Target, the MJ0042 family finger-like domain-containing protein from Micromonosporaceae: MPPDMRLRCTVCGQDYLAPYRNTVNGERFLLCAECDSVWLPGDDTSRPSGHSLSTVFAGHQFRPDEGDWDLIEPVPDGG
Binder, the starting nanobody: QVQLQESGGGLVQAGGSLRLSCAASGNTFGINAEGWYRQAPGKERELVAGIYDGIFTYYADSVKGRFTISRDNAKNTVYLQMNSLKPEDTAVYYCAVLRLRGRSMDDTDIYWGQGTQVTVSS

This is the structural model for those sequences.
Amino acid sequence: MPPDMRLRCTVCGQDYLAPYRNTVNGERFLLCAECDSVWLPGDDTSRPSGHSLSTVFAGHQFRPDEGDWDLIEPVPDGG
Amino acid sequence: QVQLQESGGGLVQAGGSLRLSCAASGNTFGINAEGWYRQAPGKERELVAGIYDGIFTYYADSVKGRFTISRDNAKNTVYLQMNSLKPEDTAVYYCAVLRLRGRSMDDTDIYWGQGTQVTVSS
């Protein structure tokens, strides 16, 4: 079996990273959906992240009933 | 059905450079991760470099600083620029592509190229 090209989360080890977009500012990132760890462009994905969804949105003024996950969307294709 | 066409392999002297190309065709909608594996005789296939969403990159420690992966979105083509080549880089290089979704994907289809030989002589 060839090795898996997917990037395993180096923080929790429970999931693989997938691309998302910050809908507030348009920036893309890789996310572990299990532990909410975030890798920004230029981050070394083989090392644990220093970012999370909460740190990405730390300065954001949330609406009632709004959470971090409401402000991101998956990037479904590379076209 | 995704077809991958690798090119750019060959024989090169140590210290030299090669550029591998992998052109994807067929049902390529949703492909957003591309990479290069290599397999040397008697060794297991290893991931050498990957590019994810066109902007996030991974490199094996053995090639960091010497190899660069890049993608041309208009041509559906991924490249591996290999500089400062060493005899230990000798291997068959395989292109692979897949679709990463916004959630964990347990059943991901990976599409493989046929492989291209790279031989680095001393």

Residues are numbered sequentially along each chain as shown, so the nanobody numbers may differ from those of standard antibody schemes. Every pose, contact and effect on binding described here was computed by a structure prediction model and scored at the modelled interface; nothing was measured.

The modelled site on the target combines several stretches of chain. One is the segment from Pro3 to Leu7, with exposed backbone and the hydrophobic side chains of Met5 and Leu7. Beside it lie Asp15 to Pro19, then the strand Arg28 to Leu30, the stretch from Trp39 to Thr45, and the tail from Pro74 to Asp77. The surface is largely hydrophobic, with charges at Arg6, Asp15, Arg28 and Asp77.

In the starting nanobody, framework residues Tyr37, Arg45 and Leu47 cover the target's Pro3 and Met5. In CDR2, Tyr52 hydrogen-bonds to the backbone of Met5, Asp53 forms a salt bridge with Arg28, Phe56 lies over Phe29, Leu30, Leu40 and Pro41, and Tyr58 rests against Leu7. CDR3 adds Leu98 against Met5 and Leu100 against Pro19. Each trial below alters the running best, which at first is this starting design.

## Trial 1: positions 29 and 33

The swaps, both in CDR1, are leucine in place of Phe29 and valine in place of Ala33. The pair scores level with the running best, which stays as it was. Phe29 only grazes the target's Asp77, and Leu29 has no steady contact. Val33 settles against Met5, which Ala33 merely brushes. The larger hydrophobic side chain probably explains that new contact, but it brings no predicted gain overall.

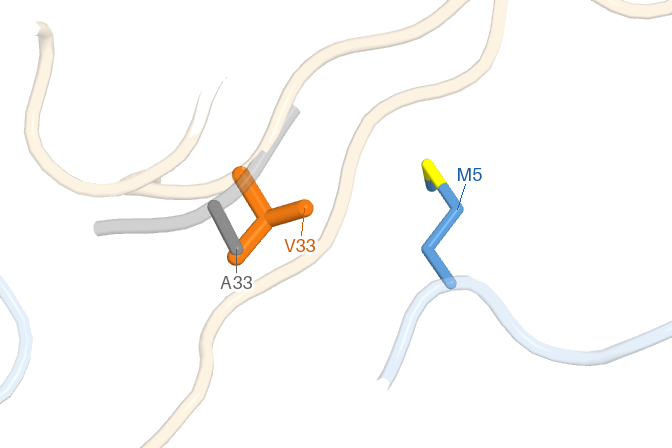
Valine in place of the binder's Ala33 near the target's Met5, with the old side chain in gray, the new one in orange and the target residue in blue. These views use one predicted model apiece and draw its polar contacts as dashes; the text counts only contacts that most of the models share.

## Trial 2: positions 58 and 105

Phenylalanine replaces Tyr58 in CDR2, and tyrosine replaces Met105 in CDR3. Predicted binding is essentially unchanged, and neither swap is kept. Phe58 still packs against the target's Leu7, as Tyr58 did; the two differ only by a hydroxyl. Tyr105 gains firmer contact with Arg6, perhaps through its larger aromatic surface, without lifting the score.

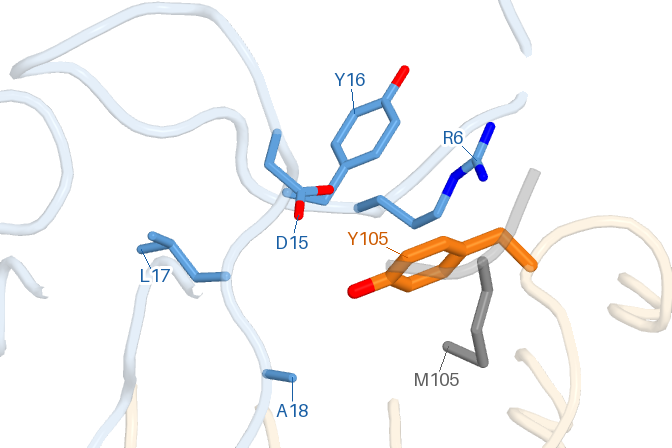
Tyrosine in place of the binder's Met105, shown with the target's Arg6, Asp15, Tyr16, Leu17 and Ala18.

## Trial 3: position 101

The single swap is lysine in place of Arg101, in CDR3. It scores about the same as the running best and is not carried forward. Arg101 has only a slight contact with the target's Ala18, and Lys101 has no steady one. Both side chains are long and positively charged, so a small effect is unsurprising where the target offers so little to hold.

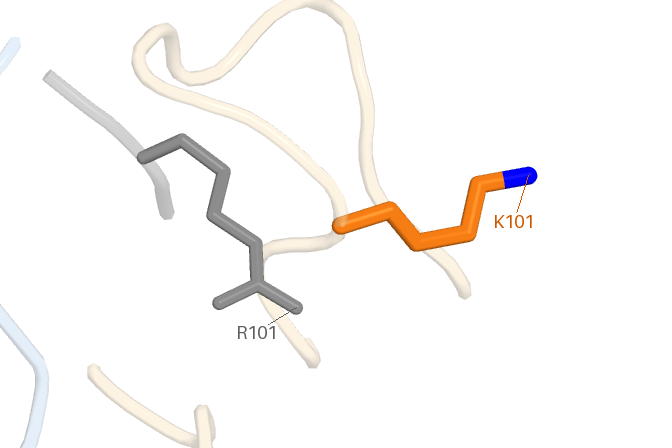
Lysine in place of the binder's Arg101, with the old binder laid onto the new pose and no target residue close enough to be drawn.

## Trial 4: positions 34 and 102

Arginine takes the place of Glu34 in CDR1, and proline the place of Gly102 in CDR3. The result is another tie, so the running best stands. Position 34 touches the target's Met5 only lightly, whichever charge it carries. Pro102 packs on Ala18 and Tyr20, where Gly102 made slight contact, presumably because glycine has no side chain to offer. Nearby, the binder's Arg103 gains a hydrogen bond to the backbone of the target's Ala33. These additions do not show up as stronger predicted binding.

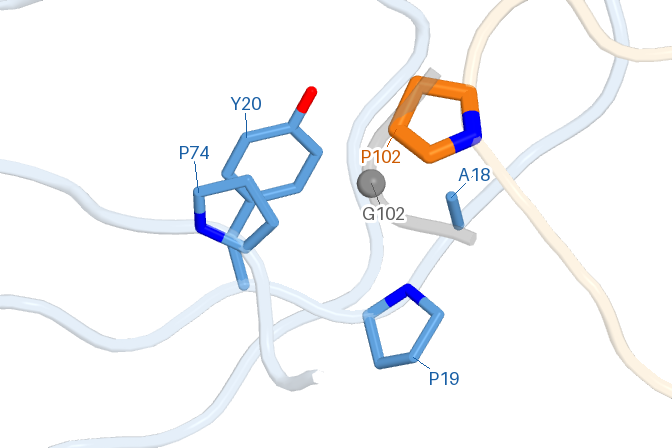
Proline in place of the binder's Gly102, shown with the target's Ala18, Pro19, Tyr20 and Pro74.

## Trial 5: positions 53, 58 and 103

Three swaps arrive together: serine in place of Asp53, phenylalanine in place of Tyr58 and threonine in place of Arg103. The score hardly moves, and the running best is retained. Asp53 had packed on the target's Pro19 and Arg28 and formed a salt bridge with Arg28. Uncharged Ser53 cannot form that bridge, though its backbone hydrogen-bonds to Arg28. Phe58 keeps Leu7 and adds Ser46, while Thr103 loses slight contacts. Losing the salt bridge is apparently tolerable in this combination.

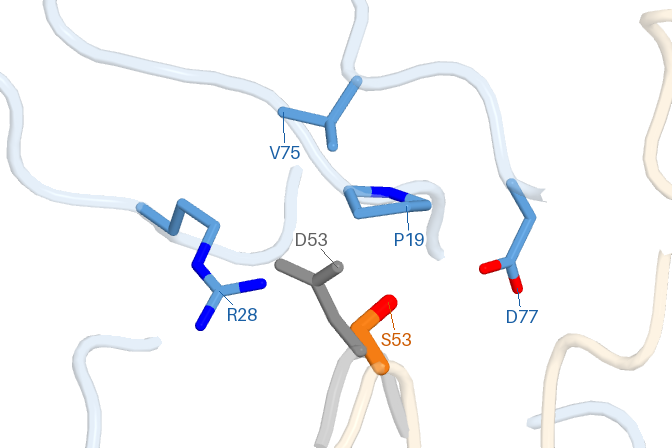
Serine in place of the binder's Asp53, shown with the target's Pro19, Arg28, Val75 and Asp77.

## Trial 6: position 110

Threonine replaces Ile110, near the end of CDR3. This swap scores above the running best and is carried forward. The contacts do not explain why: Ile110 only brushed the target's Asp4, and Thr110 has no steady contact at all. One possibility is that a polar side chain is simply more comfortable than a hydrophobic one at this sparsely covered spot.

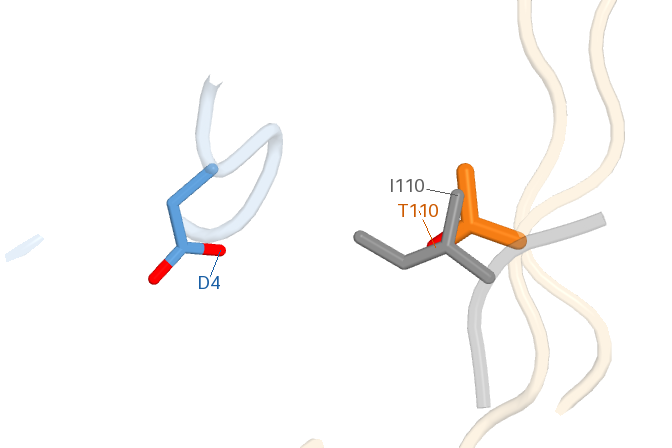
Threonine in place of the binder's Ile110 near the target's Asp4.

## Trial 7: position 52

Isoleucine goes in for Tyr52, in CDR2. The swap is predicted to weaken binding, so the running best keeps its tyrosine. Tyr52 had packed on the target's Leu7 and hydrogen-bonded to the backbone of Met5. Ile52 still reaches Leu7 and adds Pro19 and Leu30, but its hydrocarbon side chain cannot hydrogen-bond, which is a likely part of the cost. Contacts elsewhere shift too, including the loss of the binder's Arg45 against Pro3.

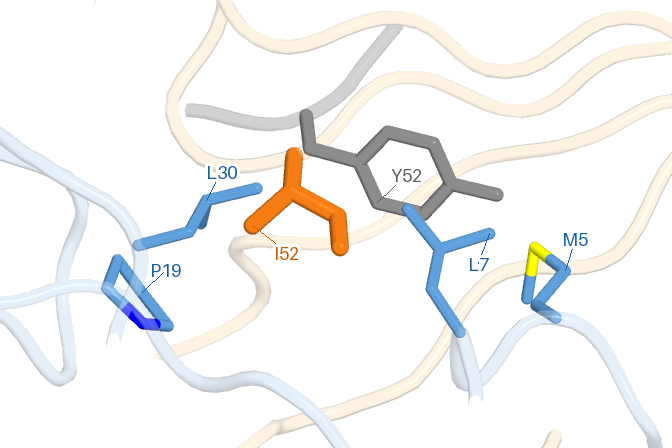
Isoleucine in place of the binder's Tyr52, shown with the target's Met5, Leu7, Pro19 and Leu30.

## Trial 8: positions 58, 96 and 102

Here glycine replaces Tyr58, tyrosine replaces Ala96 and threonine replaces Gly102. The combination scores far below the running best and is dropped. The model no longer places the binder with confidence, so there are no new contacts to interpret. Beforehand, Tyr58 packed on the target's Leu7 and Ser46, Ala96 lightly touched Met5, and Gly102 had no steady contact. Glycine removes a whole side chain and Tyr96 adds bulk; either could be responsible, and this trial cannot separate them.

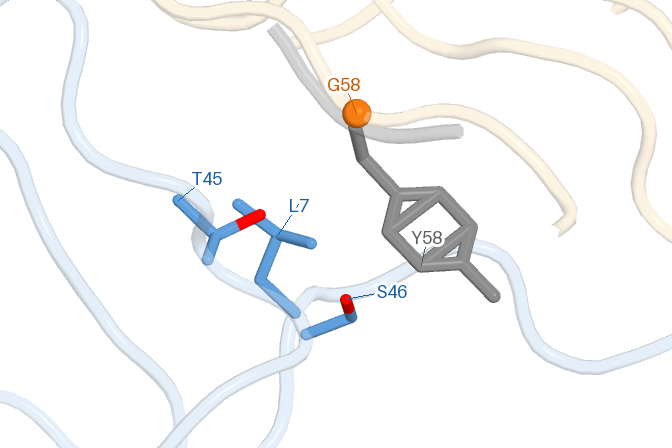
Glycine in place of the binder's Tyr58, shown with the target's Leu7, Thr45 and Ser46.

## Trial 9: positions 52 and 96

Alanine stands in for Tyr52, and tyrosine for Ala96. Predicted binding falls sharply, and the running best is unchanged. Once more the binder has no reliable placement. Ala52 cannot supply the side-chain hydrogen bond to the target's Met5 backbone, and it is much smaller than the tyrosine that packed on Leu7. Tyr96 may also crowd its surroundings, so the blame remains shared.

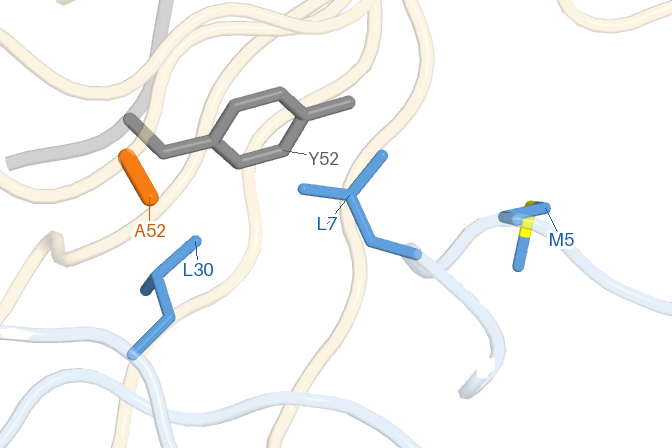
Alanine in place of the binder's Tyr52, shown with the target's Met5, Leu7 and Leu30.

## Trial 10: position 32

Valine replaces Asn32, in CDR1. It neither helps nor hurts to any clear degree, and Asn32 remains in the running best. Asn32 lightly touches the target's Pro19 and Val75, whereas Val32 packs on Pro76, a sensible partner for a hydrophobic side chain. Meanwhile the binder's Leu98 loses its packing on Met5, which may offset the gain.

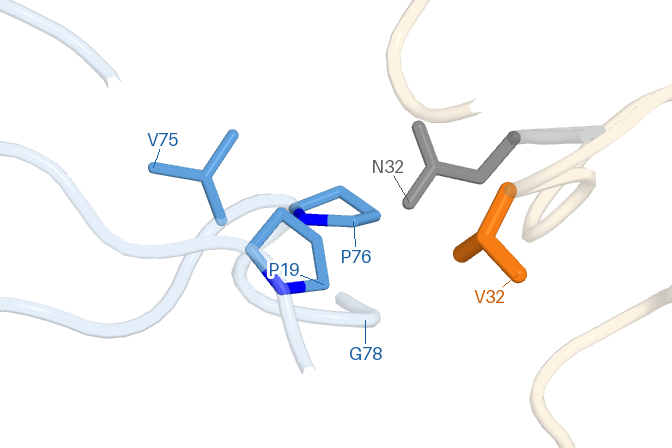
Valine in place of the binder's Asn32, shown with the target's Pro19, Val75, Pro76 and Gly78.

## Trial 11: positions 30 and 100

Asparagine replaces Gly30 in CDR1, and arginine replaces Leu100 in CDR3. The two together leave the score about where it was, and neither is adopted. Asn30 packs on the target's Asp77, and Arg100 forms a salt bridge with the same residue, as opposite charges allow. Leu100 had only grazed Val75 and Pro76. The new charge pair therefore brings no clear predicted benefit in this combination.

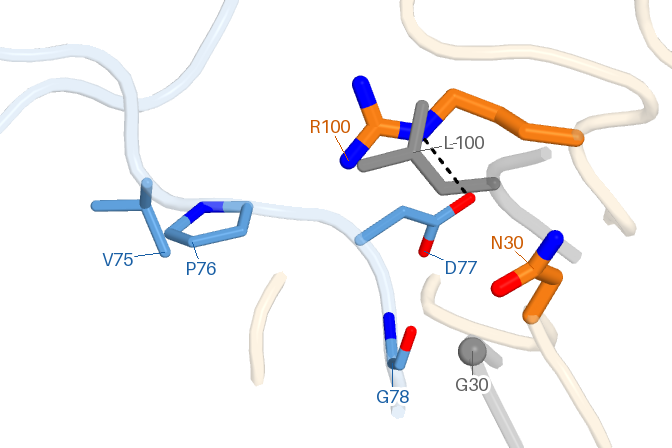
Arginine in place of the binder's Leu100 and asparagine in place of its Gly30, shown with the target's Val75, Pro76, Asp77 and Gly78.

## Trial 12: positions 35 and 98

Phenylalanine takes over from Gly35, and tyrosine from Leu98. The design scores far below the running best, which is kept. No trustworthy pose emerges. Leu98 had packed on the target's Met5, with Gly35 touching it lightly. Both swaps introduce large aromatic rings near that residue, and excess bulk is a plausible cause, though neither swap was tried alone.

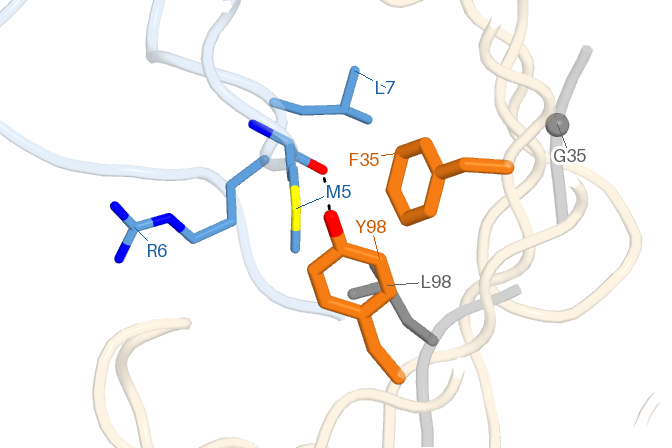
Tyrosine in place of the binder's Leu98 and phenylalanine in place of its Gly35, shown with the target's Met5, Arg6 and Leu7.

## Trial 13: positions 30 and 34

Tyrosine replaces Gly30, and methionine replaces Glu34. The outcome is indistinguishable from the running best, so nothing changes. Tyr30 finds only light contact with the target's Gly78 and Gly79, and Met34 touches Met5 as lightly as Glu34 did. Big side chains seem to find little to hold at these two positions.

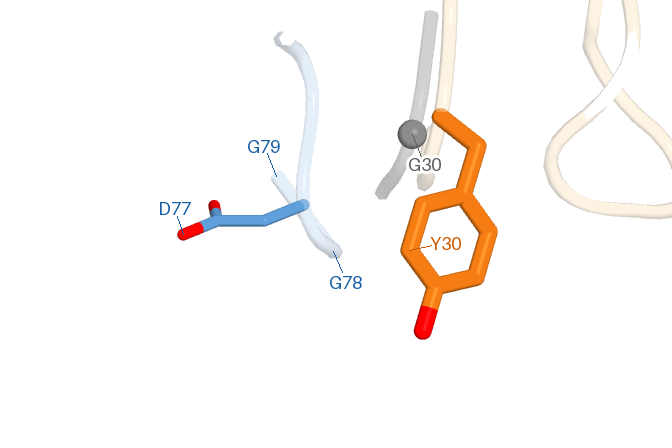
Tyrosine in place of the binder's Gly30, shown with the target's Asp77, Gly78 and Gly79.

## Trial 14: positions 32 and 106

Tyrosine replaces Asn32, and arginine replaces Asp106 in CDR3. The pair is predicted to strengthen binding and becomes part of the running best. Tyr32 packs on the target's Pro19, which Asn32 barely met. Asp106 had a salt bridge with Arg6; Arg106, with its charge reversed, forms one with Asp15 instead. The binder's Met105 also packs on Arg6 now. The improvement may reflect the aromatic contact, the new charge pairing or both.

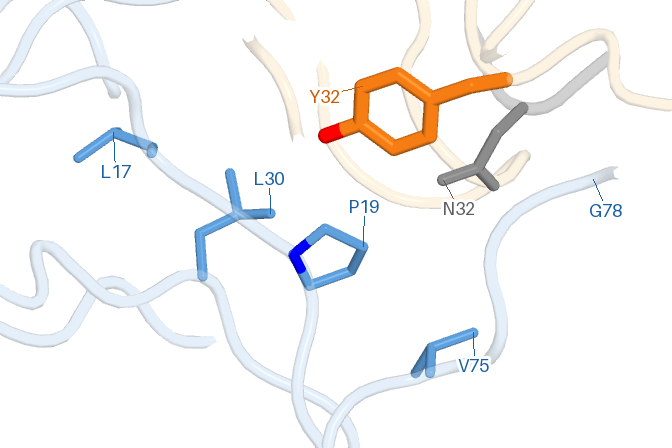
Tyrosine in place of the binder's Asn32, shown with the target's Leu17, Pro19, Leu30, Val75 and Gly78.

## Trial 15: positions 30, 53 and 58

The swaps are serine in place of Gly30, asparagine in place of Asp53 and phenylalanine in place of Tyr58. Together they score below the running best and are set aside. Ser30 makes no steady contact. Asn53 loses the salt bridge with the target's Arg28 but hydrogen-bonds to it and also packs on Val75. Phe58 packs on Met5 and Leu7. Elsewhere, the binder's Asp61 loses its salt bridge with Arg47, and Tyr52 its packing on Met5. These losses may matter, but the contacts do not single out a culprit.

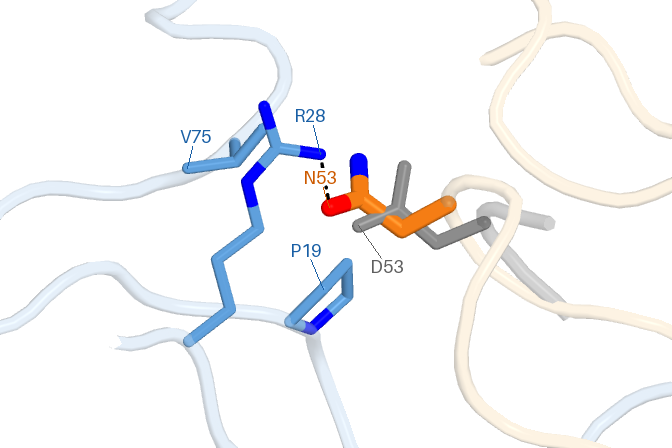
Asparagine in place of the binder's Asp53, shown with the target's Pro19, Arg28 and Val75.

## Trial 16: position 108

Serine replaces Thr108, in CDR3. The score stays level, and the swap is not kept. Both side chains are small and polar, and both only skim the target's Arg6, which fits the lack of effect. The binder's Met105 loses its packing on Arg6 in this model, with no clear penalty.

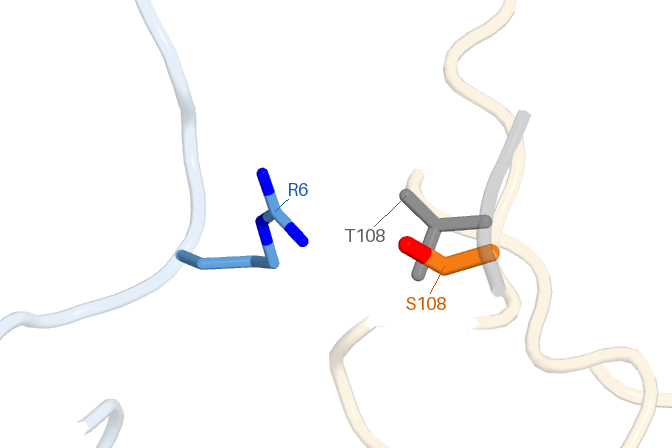
Serine in place of the binder's Thr108 near the target's Arg6.

## Trial 17: positions 53, 105 and 108

Leucine replaces Asp53, valine replaces Met105 and serine replaces Thr108. This trio scores above the running best and is carried forward. Leu53 gives up the salt bridge with the target's Arg28 yet still packs on Pro19 and Arg28, and its backbone hydrogen-bonds to Arg28. Val105 keeps Met105's packing on Arg6, Tyr16 and Ala18. A hydrophobic side chain at 53 may suit Pro19 well. Serine at 108 had no clear effect alone, but the shares of the other two swaps remain unknown.

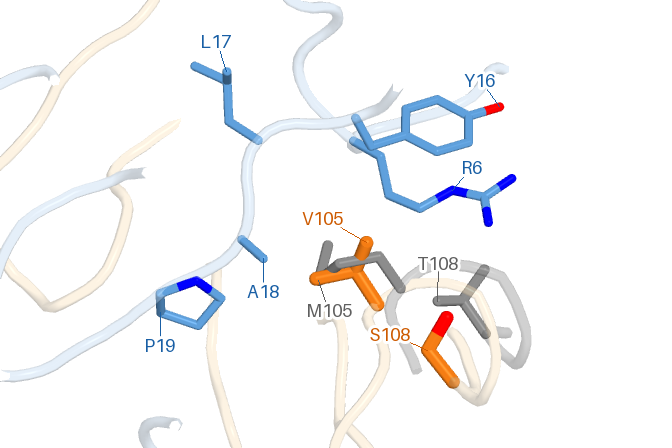
Valine in place of the binder's Met105 and serine in place of its Thr108, shown with the target's Arg6, Tyr16, Leu17, Ala18 and Pro19.

## Trial 18: positions 58 and 99

Isoleucine replaces Tyr58, and threonine replaces Arg99 in CDR3. Binding is predicted to be stronger than in the running best, and both swaps are adopted. Tyr58 by now only lightly touches the target's Leu7, while Ile58 packs on it, a plausible match between two aliphatic side chains. Position 99 has no steady contact before or after, so any contribution from it is not visible in the contacts.

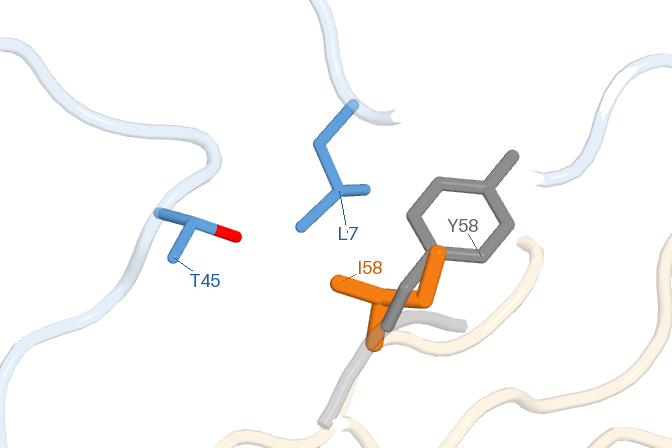
Isoleucine in place of the binder's Tyr58, shown with the target's Leu7 and Thr45.

## The final design

The last running best is the overall best, and it scores far above the starting design.

Final nanobody: QVQLQESGGGLVQAGGSLRLSCAASGNTFGIYAEGWYRQAPGKERELVAGIYLGIFTIYADSVKGRFTISRDNAKNTVYLQMNSLKPEDTAVYYCAVLTLRGRSVRDSDTYWGQGTQVTVSS

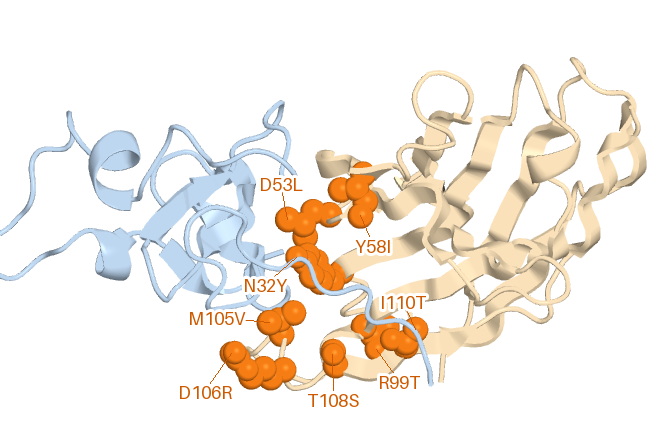
The whole final complex, with the target in pale blue, the binder in pale orange and the side chains that differ from the start as orange spheres.

## What this target wants from a binder

The predictions favor a mostly hydrophobic interface with a few well-placed polar contacts. Tyr52 is the clearest position to preserve: it packs on the target's Leu7 and hydrogen-bonds to the backbone of Met5. Isoleucine there scores worse, and alanine appears in a pair that scores far worse.

Around it, position 58 favors a side chain that can cover Leu7. Isoleucine belongs to an improving pair, phenylalanine shows no benefit in its combinations, and glycine appears in a failed one. Position 53 does not seem to need its negative charge: leucine is part of an improving trio, and serine's trio holds level, though asparagine's scores worse. Phe56, never varied, lies over a hydrophobic patch that includes Phe29, Leu30 and Trp39 of the target, and seems worth keeping.

In CDR1, tyrosine at 32 packs on Pro19 and Leu30 in the final model, while valine alone is neutral. In CDR3, arginine at 106 pairs with Asp15, and valine at 105 packs on Arg6 and Ala18. All three favored residues arrived alongside other swaps, so their individual worth is uncertain. Threonine at 110 is the one improvement seen in isolation, and its contacts do not explain it.

Caution is advisable with bulk near Met5: tyrosine at 96 appears in two failed combinations, and phenylalanine at 35 with tyrosine at 98 in another. Nor is a new contact a gain by itself. Arginine at 100 reaches Asp77 without a clear benefit in its pair, and the swaps tried at 30, 34, 101 and 102 show none either.